# Substituting Residues in a Nanobody Against a Rhodococcus DUF6932 Family Protein

The target was a DUF6932 family protein from Rhodococcus, possibly one domain of it.

Target sequence: MTHTETGDLLLTPGRVRMPIEQVCDVWGFNEHRRELFKELETYLRLISKIITIEAYWLSGTLLTDKEFPSDVDVVLVINDELIENLAGGAKLLVTAEGLQELADRRRLRIDGYILPWMVRPSVAYQAKDEKYLLARGYWDDFWMRLRSVPKGETPVRTCALPRRGYVEVIVNGYR

Starting nanobody, numbered sequentially along the chain: QVQLQESGGGLVQPGGSLRLSCAASGTSFDSLNLGWYRQAPGKERELVASIVLDILPSYAESVEGRFTISRDNVKNTLYLQMNSLKPEDTAMYYCRDFKRGSWGQGTQVTVSS

The two are predicted to dock like this:
């Protein structure tokens, strides 16, 4: 059972693994939302023709009881070695700017971001890990937030509290 | 194995235009990640233009606004429209399929001043 700031449809804090069909069952409760999920499917299908997506993380007002979210917020989790080996136009596509251009040209209401997933067989901390760990922590932090002051006002400490969960959908799996 | 064949090169005066074509022999283009390179005498090959998903073009700074890359999905042919040509554009032009790493044999473009 989930609650919003109004009491309904929020996940408890954390990253919750869920198949996309269940996500659609819970949060696809009107035609507007079902159209956003169809647009997400198209978006992911186009990107998957170019690079393997391991998983994606969903958050934002889509995962609340808000009747008409304006878009879908998604983090694409992609193997870092695949990103480094991209050539040609694919290097431009697999960036924040390229994803925005794709969405704009296809009229998809998707705010997409990329988290390069670093393969780490050793548990020993090394300085090179810092950038990856900060990025991973950044999305985990942001995806659990709910706004606690009106938009445009100075953030307060409660804006940073983990007040909701977010969804992880596995596509090809972490590698 | 896919072999790429460029065509449309030639001799042109500065300010002129040419359209290069690239077609695959043996099989149709199925890659969504294609590009054009050029190599001037004594220089390394450089990427001139690329296109991904048939919708996201990118260009080298030296040709931005003058060259246009496109793909005809019916004919499965990659094009490079070159306008406002300059002597500096003189080079052998190659198409490339980035998915397979394939190259064409090249077509010469000469812009005489």
């Amino acid at each position: 059972m989930t609650h919003t700031e109004t009491g309904d449809l929020l996940l408890t804090p954390g990253r919750v693994r869920m198949p996309i069909e269940q996500v659609c069952d819970v949060w696809g409760f009107n035609e507007h939302r079902r159209e956003l999920f169809k647009e997400l499917e198209t978006y992911l299908r186009l990107i998957s023709k170019i690079i393997t997506i391991e998983a994606y993380w969903l958050s934002g007002t889509l995962l609340t009881d808000k009747e008409f979210p304006s878009d879908v917020d998604v983090v694409l989790v992609i193997n870092d070695e695949l990103i480094e080996n991209l050539a040609g136009g694919a290097k431009l596509l697999v960036t924040a700017e390229g994803l925005q251009e794709l969405a704009d040209r296809r009229r998809l209401r998707i705010d997409g971001y990329i988290l390069p997933w670093m393969v780490r067989p050793s548990v020993a901390y090394q300085a090179k890990d810092e950038k990856y760990l900060l990025a991973r922590g950044y999305w985990d932090d942001f995806w659990m937030r709910l706004r606690s002051v009106p938009k445009g006002e100075t953030p307060v400490r409660t804006c940073a509290l983990p007040r909701r969960g977010y969804v992880e959908v596995i596509v090809n799996g972490y590698r | 194995q896919v072999q790429l064949q460029e065509s449309g090169g030639g001799l042109v005066q500065p300010g002129g235009s040419l359209r290069l074509s690239c077609a695959a022999s043996g099989t149709s283009f199925d890659s969504l990640n294609l590009g054009w390179y050029r190599q001037a005498p004594g220089k390394e090959r450089e990427l001139v233009a690329s296109i991904v998903l048939d919708i996201l073009p990118s260009y080298a700074e030296s040709v931005e606004g003058r060259f246009t890359i496109s793909r005809d999905n019916v004919k499965n042919t990659l094009y490079l429209q070159m306008n406002s040509l300059k002597p500096e554009d003189t080079a052998m032009y190659y198409c490339r399929d980035f998915k397979r790493g394939s190259w064409g044999q090249g077509t010469q473009v000469t812009v005489s001043s």

The structures and the changes in binding described here all came from computation; none was measured in an experiment.

## S50Y/I55E

The first candidate carried two substitutions in CDR2 of the nanobody. Ser50 sat lightly against the target's Gly88 and Gly89. Ile55 lay against the target's Leu102, and its backbone hydrogen-bonded to Arg105. Tyrosine brought a large aromatic ring to position 50, and glutamate brought a negative charge to position 55.

The pair was expected to reduce affinity, so the starting nanobody remained the working design. The model gave no reliable placement for either new side chain. Losing a greasy group beside Leu102 may have hurt, but the two changes cannot be separated.

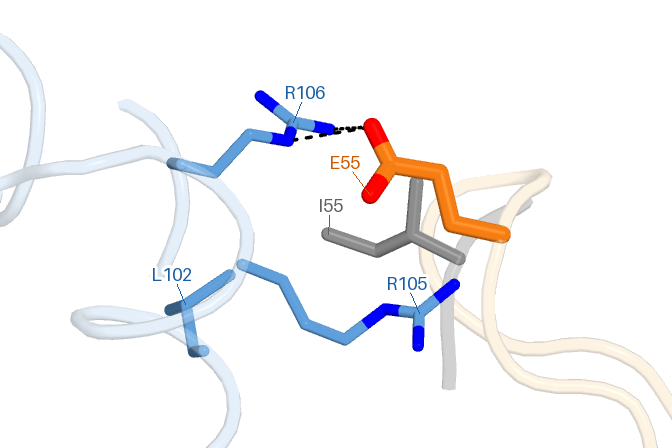
I55E in close-up, with the old side chain in gray, the new one in orange and the target's Leu102, Arg105 and Arg106 in blue. Dashes in these pictures mark polar contacts in a single prediction; only those that persist from model to model count as bonds in the text.

## V52A

Val52, also in CDR2, rested against the target's Ile50, Gly89 and Leu93. Alanine kept the greasy character but gave up most of the bulk.

Predicted affinity decreased, and Val52 stayed. The new contacts could not be read with confidence. A likely reason is that alanine offered too little surface to this greasy patch, at least in this version of the nanobody.

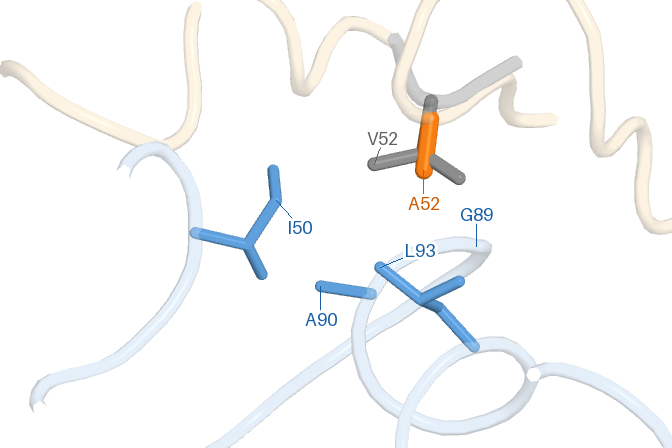
V52A beside the target's Ile50, Gly89, Ala90 and Leu93.

## S50R/F98L

This candidate joined CDR2 to CDR3. Ser50 still grazed the target's Gly88 and Gly89, while Phe98 lay over Ala87 and Gly88. Arginine was long and positively charged; leucine stayed greasy but lacked the aromatic ring.

The double substitution underperformed the working design in silico and was dropped. Its interface was not resolved reliably. Arginine's bulk may have been awkward where a small serine had been, though the leucine could equally have contributed.

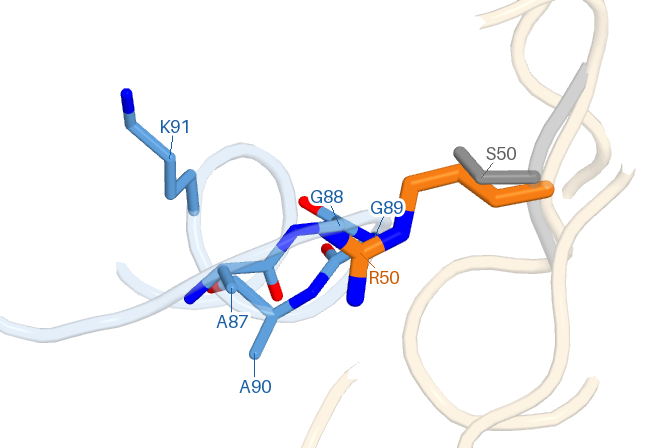
S50R, laid onto the earlier design's pose, near the target's Ala87, Gly88, Gly89, Ala90 and Lys91.

## S50G/L53I

Glycine removed the side chain of Ser50 altogether. Leu53, a CDR2 residue in contact with the target's Ile50, Leu93 and Leu102, became isoleucine, which is equally greasy but branched differently.

Predicted binding was weaker, and neither substitution was kept. With no dependable view of the new contacts, the loss could not be assigned to the missing hydroxyl or to the altered shape at position 53.

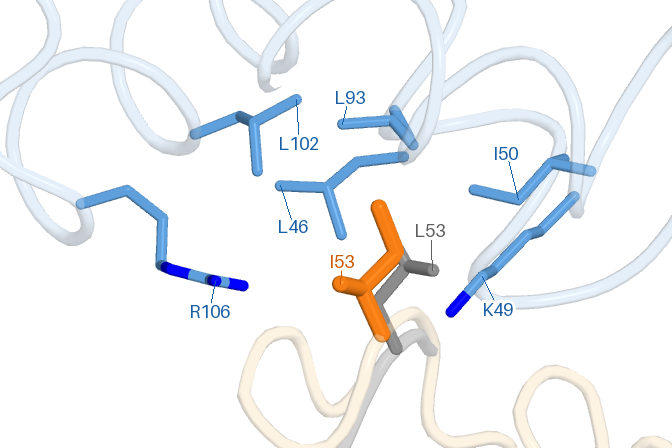
L53I among the target's Leu46, Lys49, Ile50, Leu93, Leu102 and Arg106.

## S50Q

Here position 50 was changed alone. Glutamine was polar, like serine, but considerably longer, and it faced the same glycines, Gly88 and Gly89.

This substitution too was expected to reduce affinity, and Ser50 was retained. The model could not place the glutamine convincingly. Since polarity was preserved, the added length is the more likely problem.

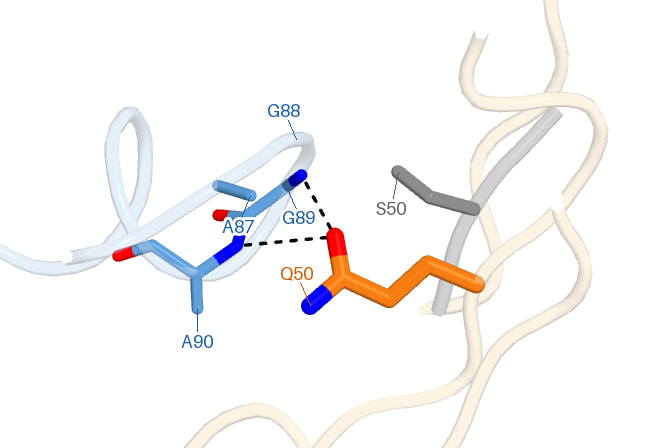
S50Q facing the target's Ala87, Gly88, Gly89 and Ala90.

## L56I

Leu56 in CDR2 touched the target's Leu93 and Glu101. Isoleucine had the same size and greasiness, with its branch closer to the backbone.

The candidate outperformed the starting nanobody in silico, and L56I was carried forward. Ile56 kept its contact with Glu101 and exchanged Leu93 for Leu102, while the nanobody's Leu53 now also reached the target's Leu46. The altered shape may have let the two greasy residues share the surface better.

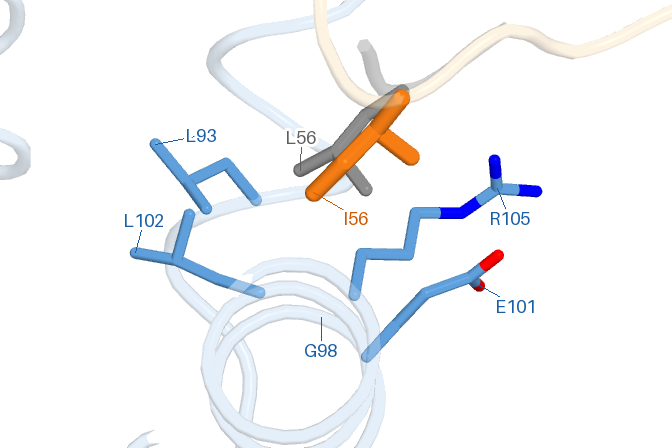
L56I beside the target's Leu93, Gly98, Glu101, Leu102 and Arg105.

## P57I

Next to it, Pro57 made only marginal contact with the target's Arg105. Isoleucine replaced a rigid ring with a flexible, greasy side chain.

Predicted affinity decreased, and the working design kept Pro57. No trustworthy new contacts emerged, and the slight original contact does not explain the result.

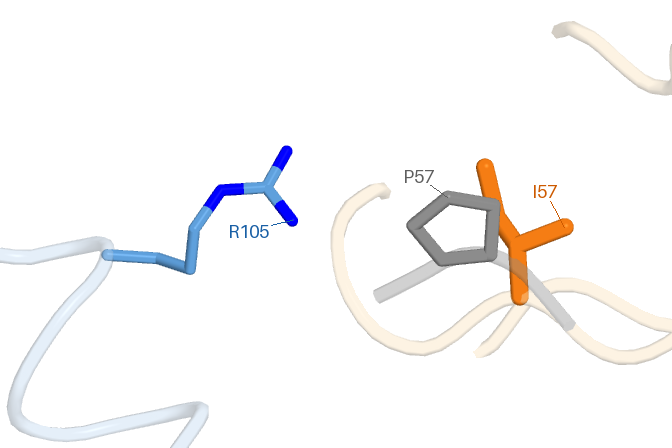
P57I near the target's Arg105.

## L32A

Leu32, in CDR1, lay against the target's Lys49. Alanine cut this side chain down to a single methyl group.

Predicted binding was far weaker, and Leu32 was kept. Although the new interface was unresolved, the lost greasy bulk, which could cover the carbon chain of Lys49, offers a plausible reason.

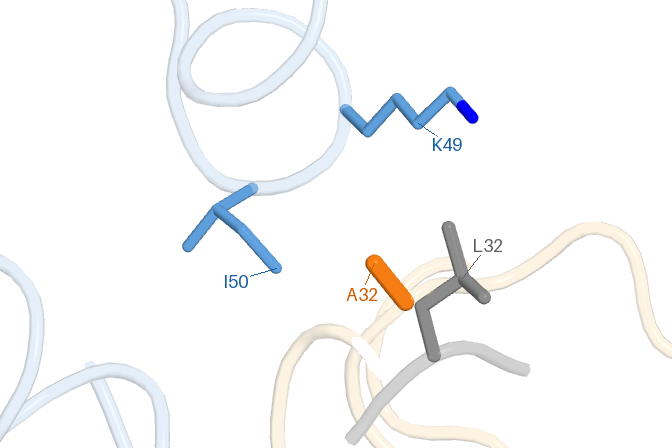
L32A beside the target's Lys49 and Ile50.

## I56F/K99R

Ile56 was touching the target's Glu101 and Leu102, and phenylalanine put a larger aromatic group there. Lys99, in CDR3, had no lasting contact with the target; arginine preserved its positive charge.

The pair was expected to reduce affinity greatly, so Ile56 and Lys99 remained. The model reached no clear placement for either replacement. Nothing in the contacts shows which change was responsible.

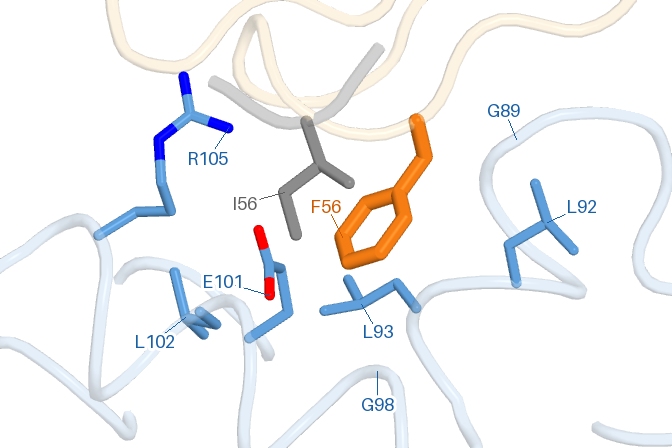
I56F among the target's Gly89, Leu92, Leu93, Gly98, Glu101, Leu102 and Arg105.

## V52A/F98E

V52A returned, now with a partner and with Ile56 in place. Val52 touched the target's Ile50, Gly89 and Leu93; Phe98 covered Ala87 and Gly88. Glutamate exchanged that aromatic ring for a negative charge.

Predicted affinity increased, and both substitutions joined the working design. The nanobody shifted on the target. Ala52 kept Gly89 and Leu93, while Glu98 had no stable contact. Asn33 moved onto Ile50, the side chain of Ser50 hydrogen-bonded to the backbone of Gly89, and the backbone of Leu53 hydrogen-bonded to Arg106. In exchange, Leu32 lost Lys49, and Asn33 lost its hydrogen bonds to the backbone of Ala87 and Gly89. The smaller alanine may have made room for this shift, but the benefit belongs to the pair.

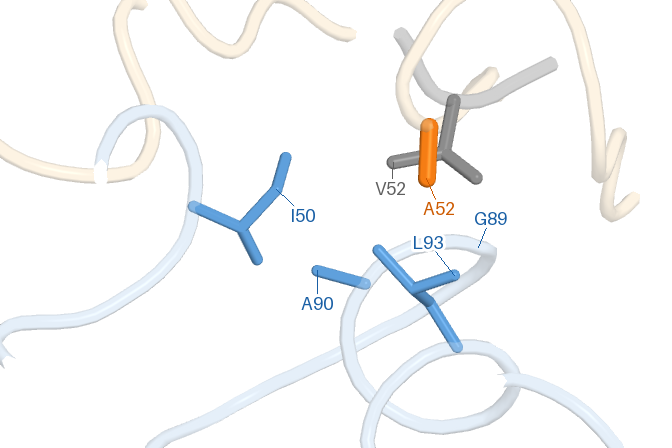
V52A beside the target's Ile50, Gly89, Ala90 and Leu93.

## P57I/K99R

In the shifted pose, Pro57 brushed the target's Leu92, and the side chain of Lys99 hydrogen-bonded to the backbone of Ser48. Both substitutions had appeared before, though not together.

This time predicted binding was stronger, and both were carried forward. Ile57 still only brushed Leu92. Arg99 kept the hydrogen bond to Ser48 and added contact with Ile50; the nanobody's Leu47 gained Ala87. Ala52 lost Leu93, and Leu53 lost Lys49. Arginine's greater reach may have helped, although the two effects were not isolated.

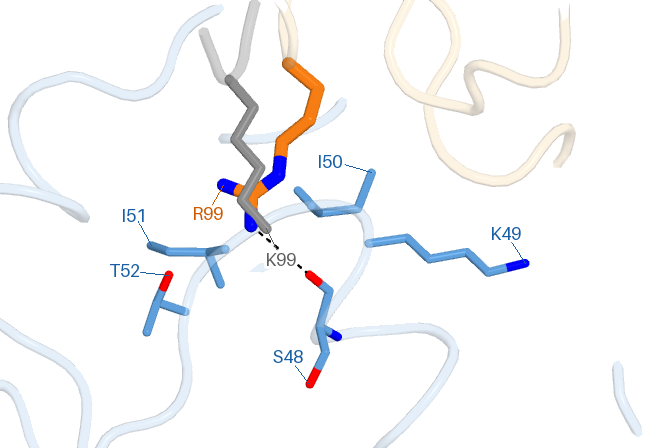
K99R near the target's Ser48, Lys49, Ile50, Ile51 and Thr52.

## I56L/R99K

This candidate restored two earlier residues. Ile56 now touched the target's Gly89, Leu92, Leu93 and Glu101, and Arg99 held Ser48 and Ile50.

Predicted affinity was essentially unchanged, so the working design kept Ile56 and Arg99. Leu56 made the same contacts as isoleucine, consistent with their similar size and greasiness. Lys99 lost its lasting contacts, while Ile55 gained Glu101. Why losing the contacts at position 99 carried no net predicted penalty is unclear.

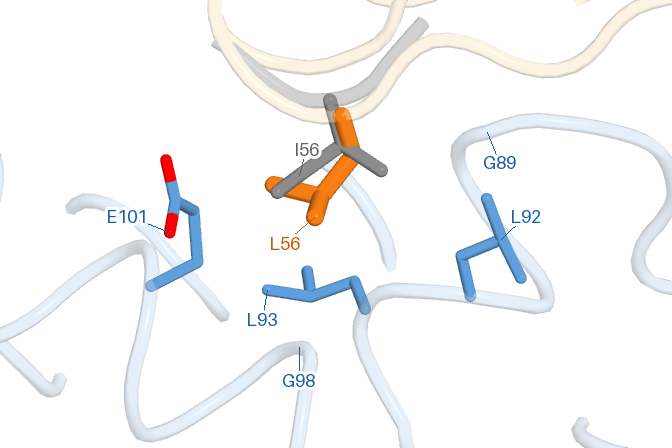
I56L beside the target's Gly89, Leu92, Leu93, Gly98 and Glu101.

## L32F/N33F

Two neighboring CDR1 residues became phenylalanine. Leu32 had no lasting target contact in this pose, whereas Asn33 lay against Ile50.

The candidate was expected to reduce affinity greatly, and Leu32 and Asn33 stayed. Its contacts could not be read reliably. Two added rings may have been too bulky here, but their effects were not separated.

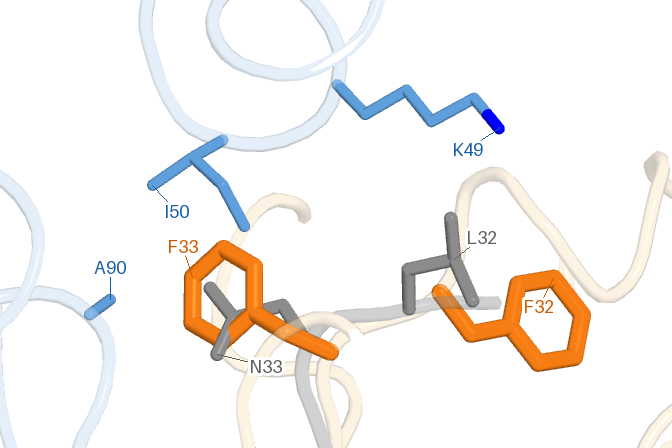
L32F and N33F near the target's Lys49, Ile50 and Ala90.

## I56W

Ile56 still touched Gly89, Leu92, Leu93 and Glu101. Tryptophan offered the largest aromatic side chain available.

It underperformed the working design by a wide margin in silico, and Ile56 was retained. Yet Trp56 kept every one of those contacts and added Leu102, and Ala52 gained Ala90. Meanwhile, Leu53 lost Leu46 and Leu102. Tryptophan's size may have pushed this neighbor aside, a reminder that more contact at one residue need not mean stronger predicted binding.

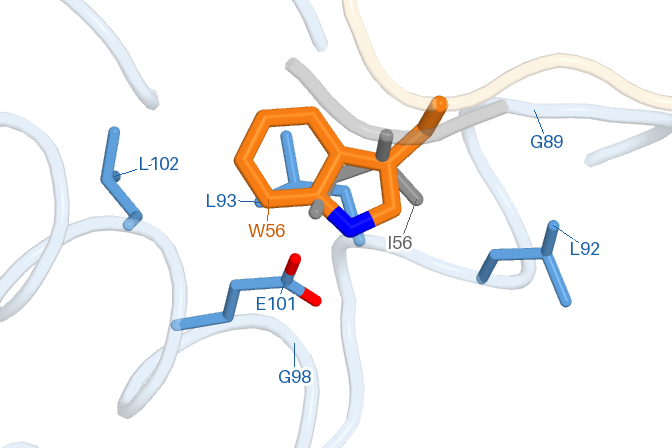
I56W among the target's Gly89, Leu92, Leu93, Gly98, Glu101 and Leu102.

## I56F

Phenylalanine came back to position 56, this time alone and with Arg99 already present. It was aromatic like tryptophan, but smaller.

Predicted affinity increased, and I56F was carried forward. Phe56 kept the contacts of Ile56 and added Gly98 and Leu102. Arg99 gained Lys49, while Leu47 lost Ala87. A flat ring of intermediate size probably covered this greasy patch more fully without tryptophan's excess bulk.

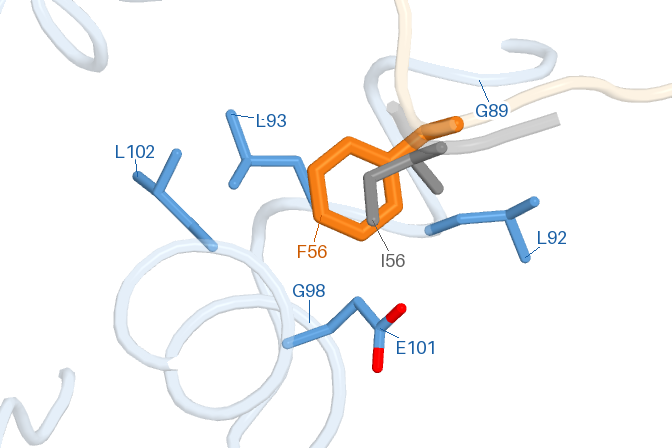
I56F beside the target's Gly89, Leu92, Leu93, Gly98, Glu101 and Leu102.

## The final design

This last working design was the best overall, with predicted binding far stronger than that of the starting nanobody. It combined V52A, L56F, P57I, F98E and K99R.

Final nanobody: QVQLQESGGGLVQPGGSLRLSCAASGTSFDSLNLGWYRQAPGKERELVASIALDIFISYAESVEGRFTISRDNVKNTLYLQMNSLKPEDTAMYYCRDERRGSWGQGTQVTVSS

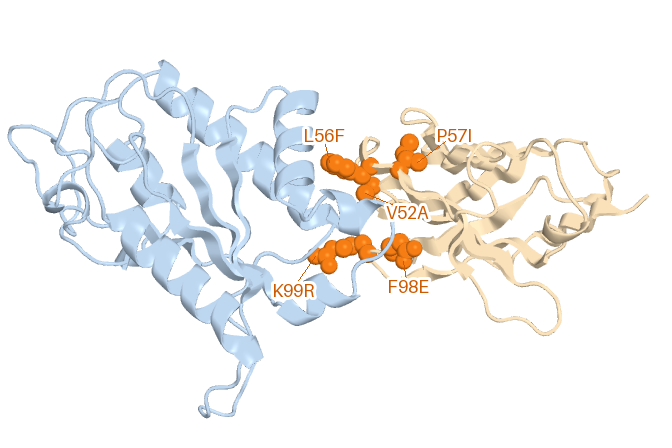
The whole final complex, with the target in pale blue, the nanobody in pale orange and the side chains changed from the start as orange spheres.

## What this target wants from a binder

The predictions favored a greasy CDR2 surface centered on nanobody positions 53 and 56. Leu53 met the target's Leu46, Ile50, Leu93 and Leu102; its only replacement, isoleucine, fared worse alongside S50G. Position 56 favored phenylalanine in the final setting, while tryptophan was too much. Context mattered: phenylalanine had done badly earlier, when paired with K99R.

Position 50 favored a small serine able to hydrogen-bond to the backbone of Gly89. Glutamine alone was predicted to be worse, as were the pairs containing tyrosine, arginine or glycine, though all were tried before the pose shifted. Position 52 favored alanine only in the company of F98E and Ile56; alone in the starting nanobody, it was unfavorable. Ile55 was worth keeping greasy, with the caution that glutamate was tested only beside S50Y.

In CDR1, the predictions favored leucine at position 32 and asparagine at 33. Trimming Leu32 was costly in the model, and so was filling both positions with phenylalanine. In CDR3, arginine at position 99 reached Ser48, Lys49, Ile50, Ile51 and Thr52, but its separate value remained uncertain, as did that of P57I. The model's advice was to keep the greasy patch well filled, avoid oversized side chains, and retest a substitution when its surroundings change.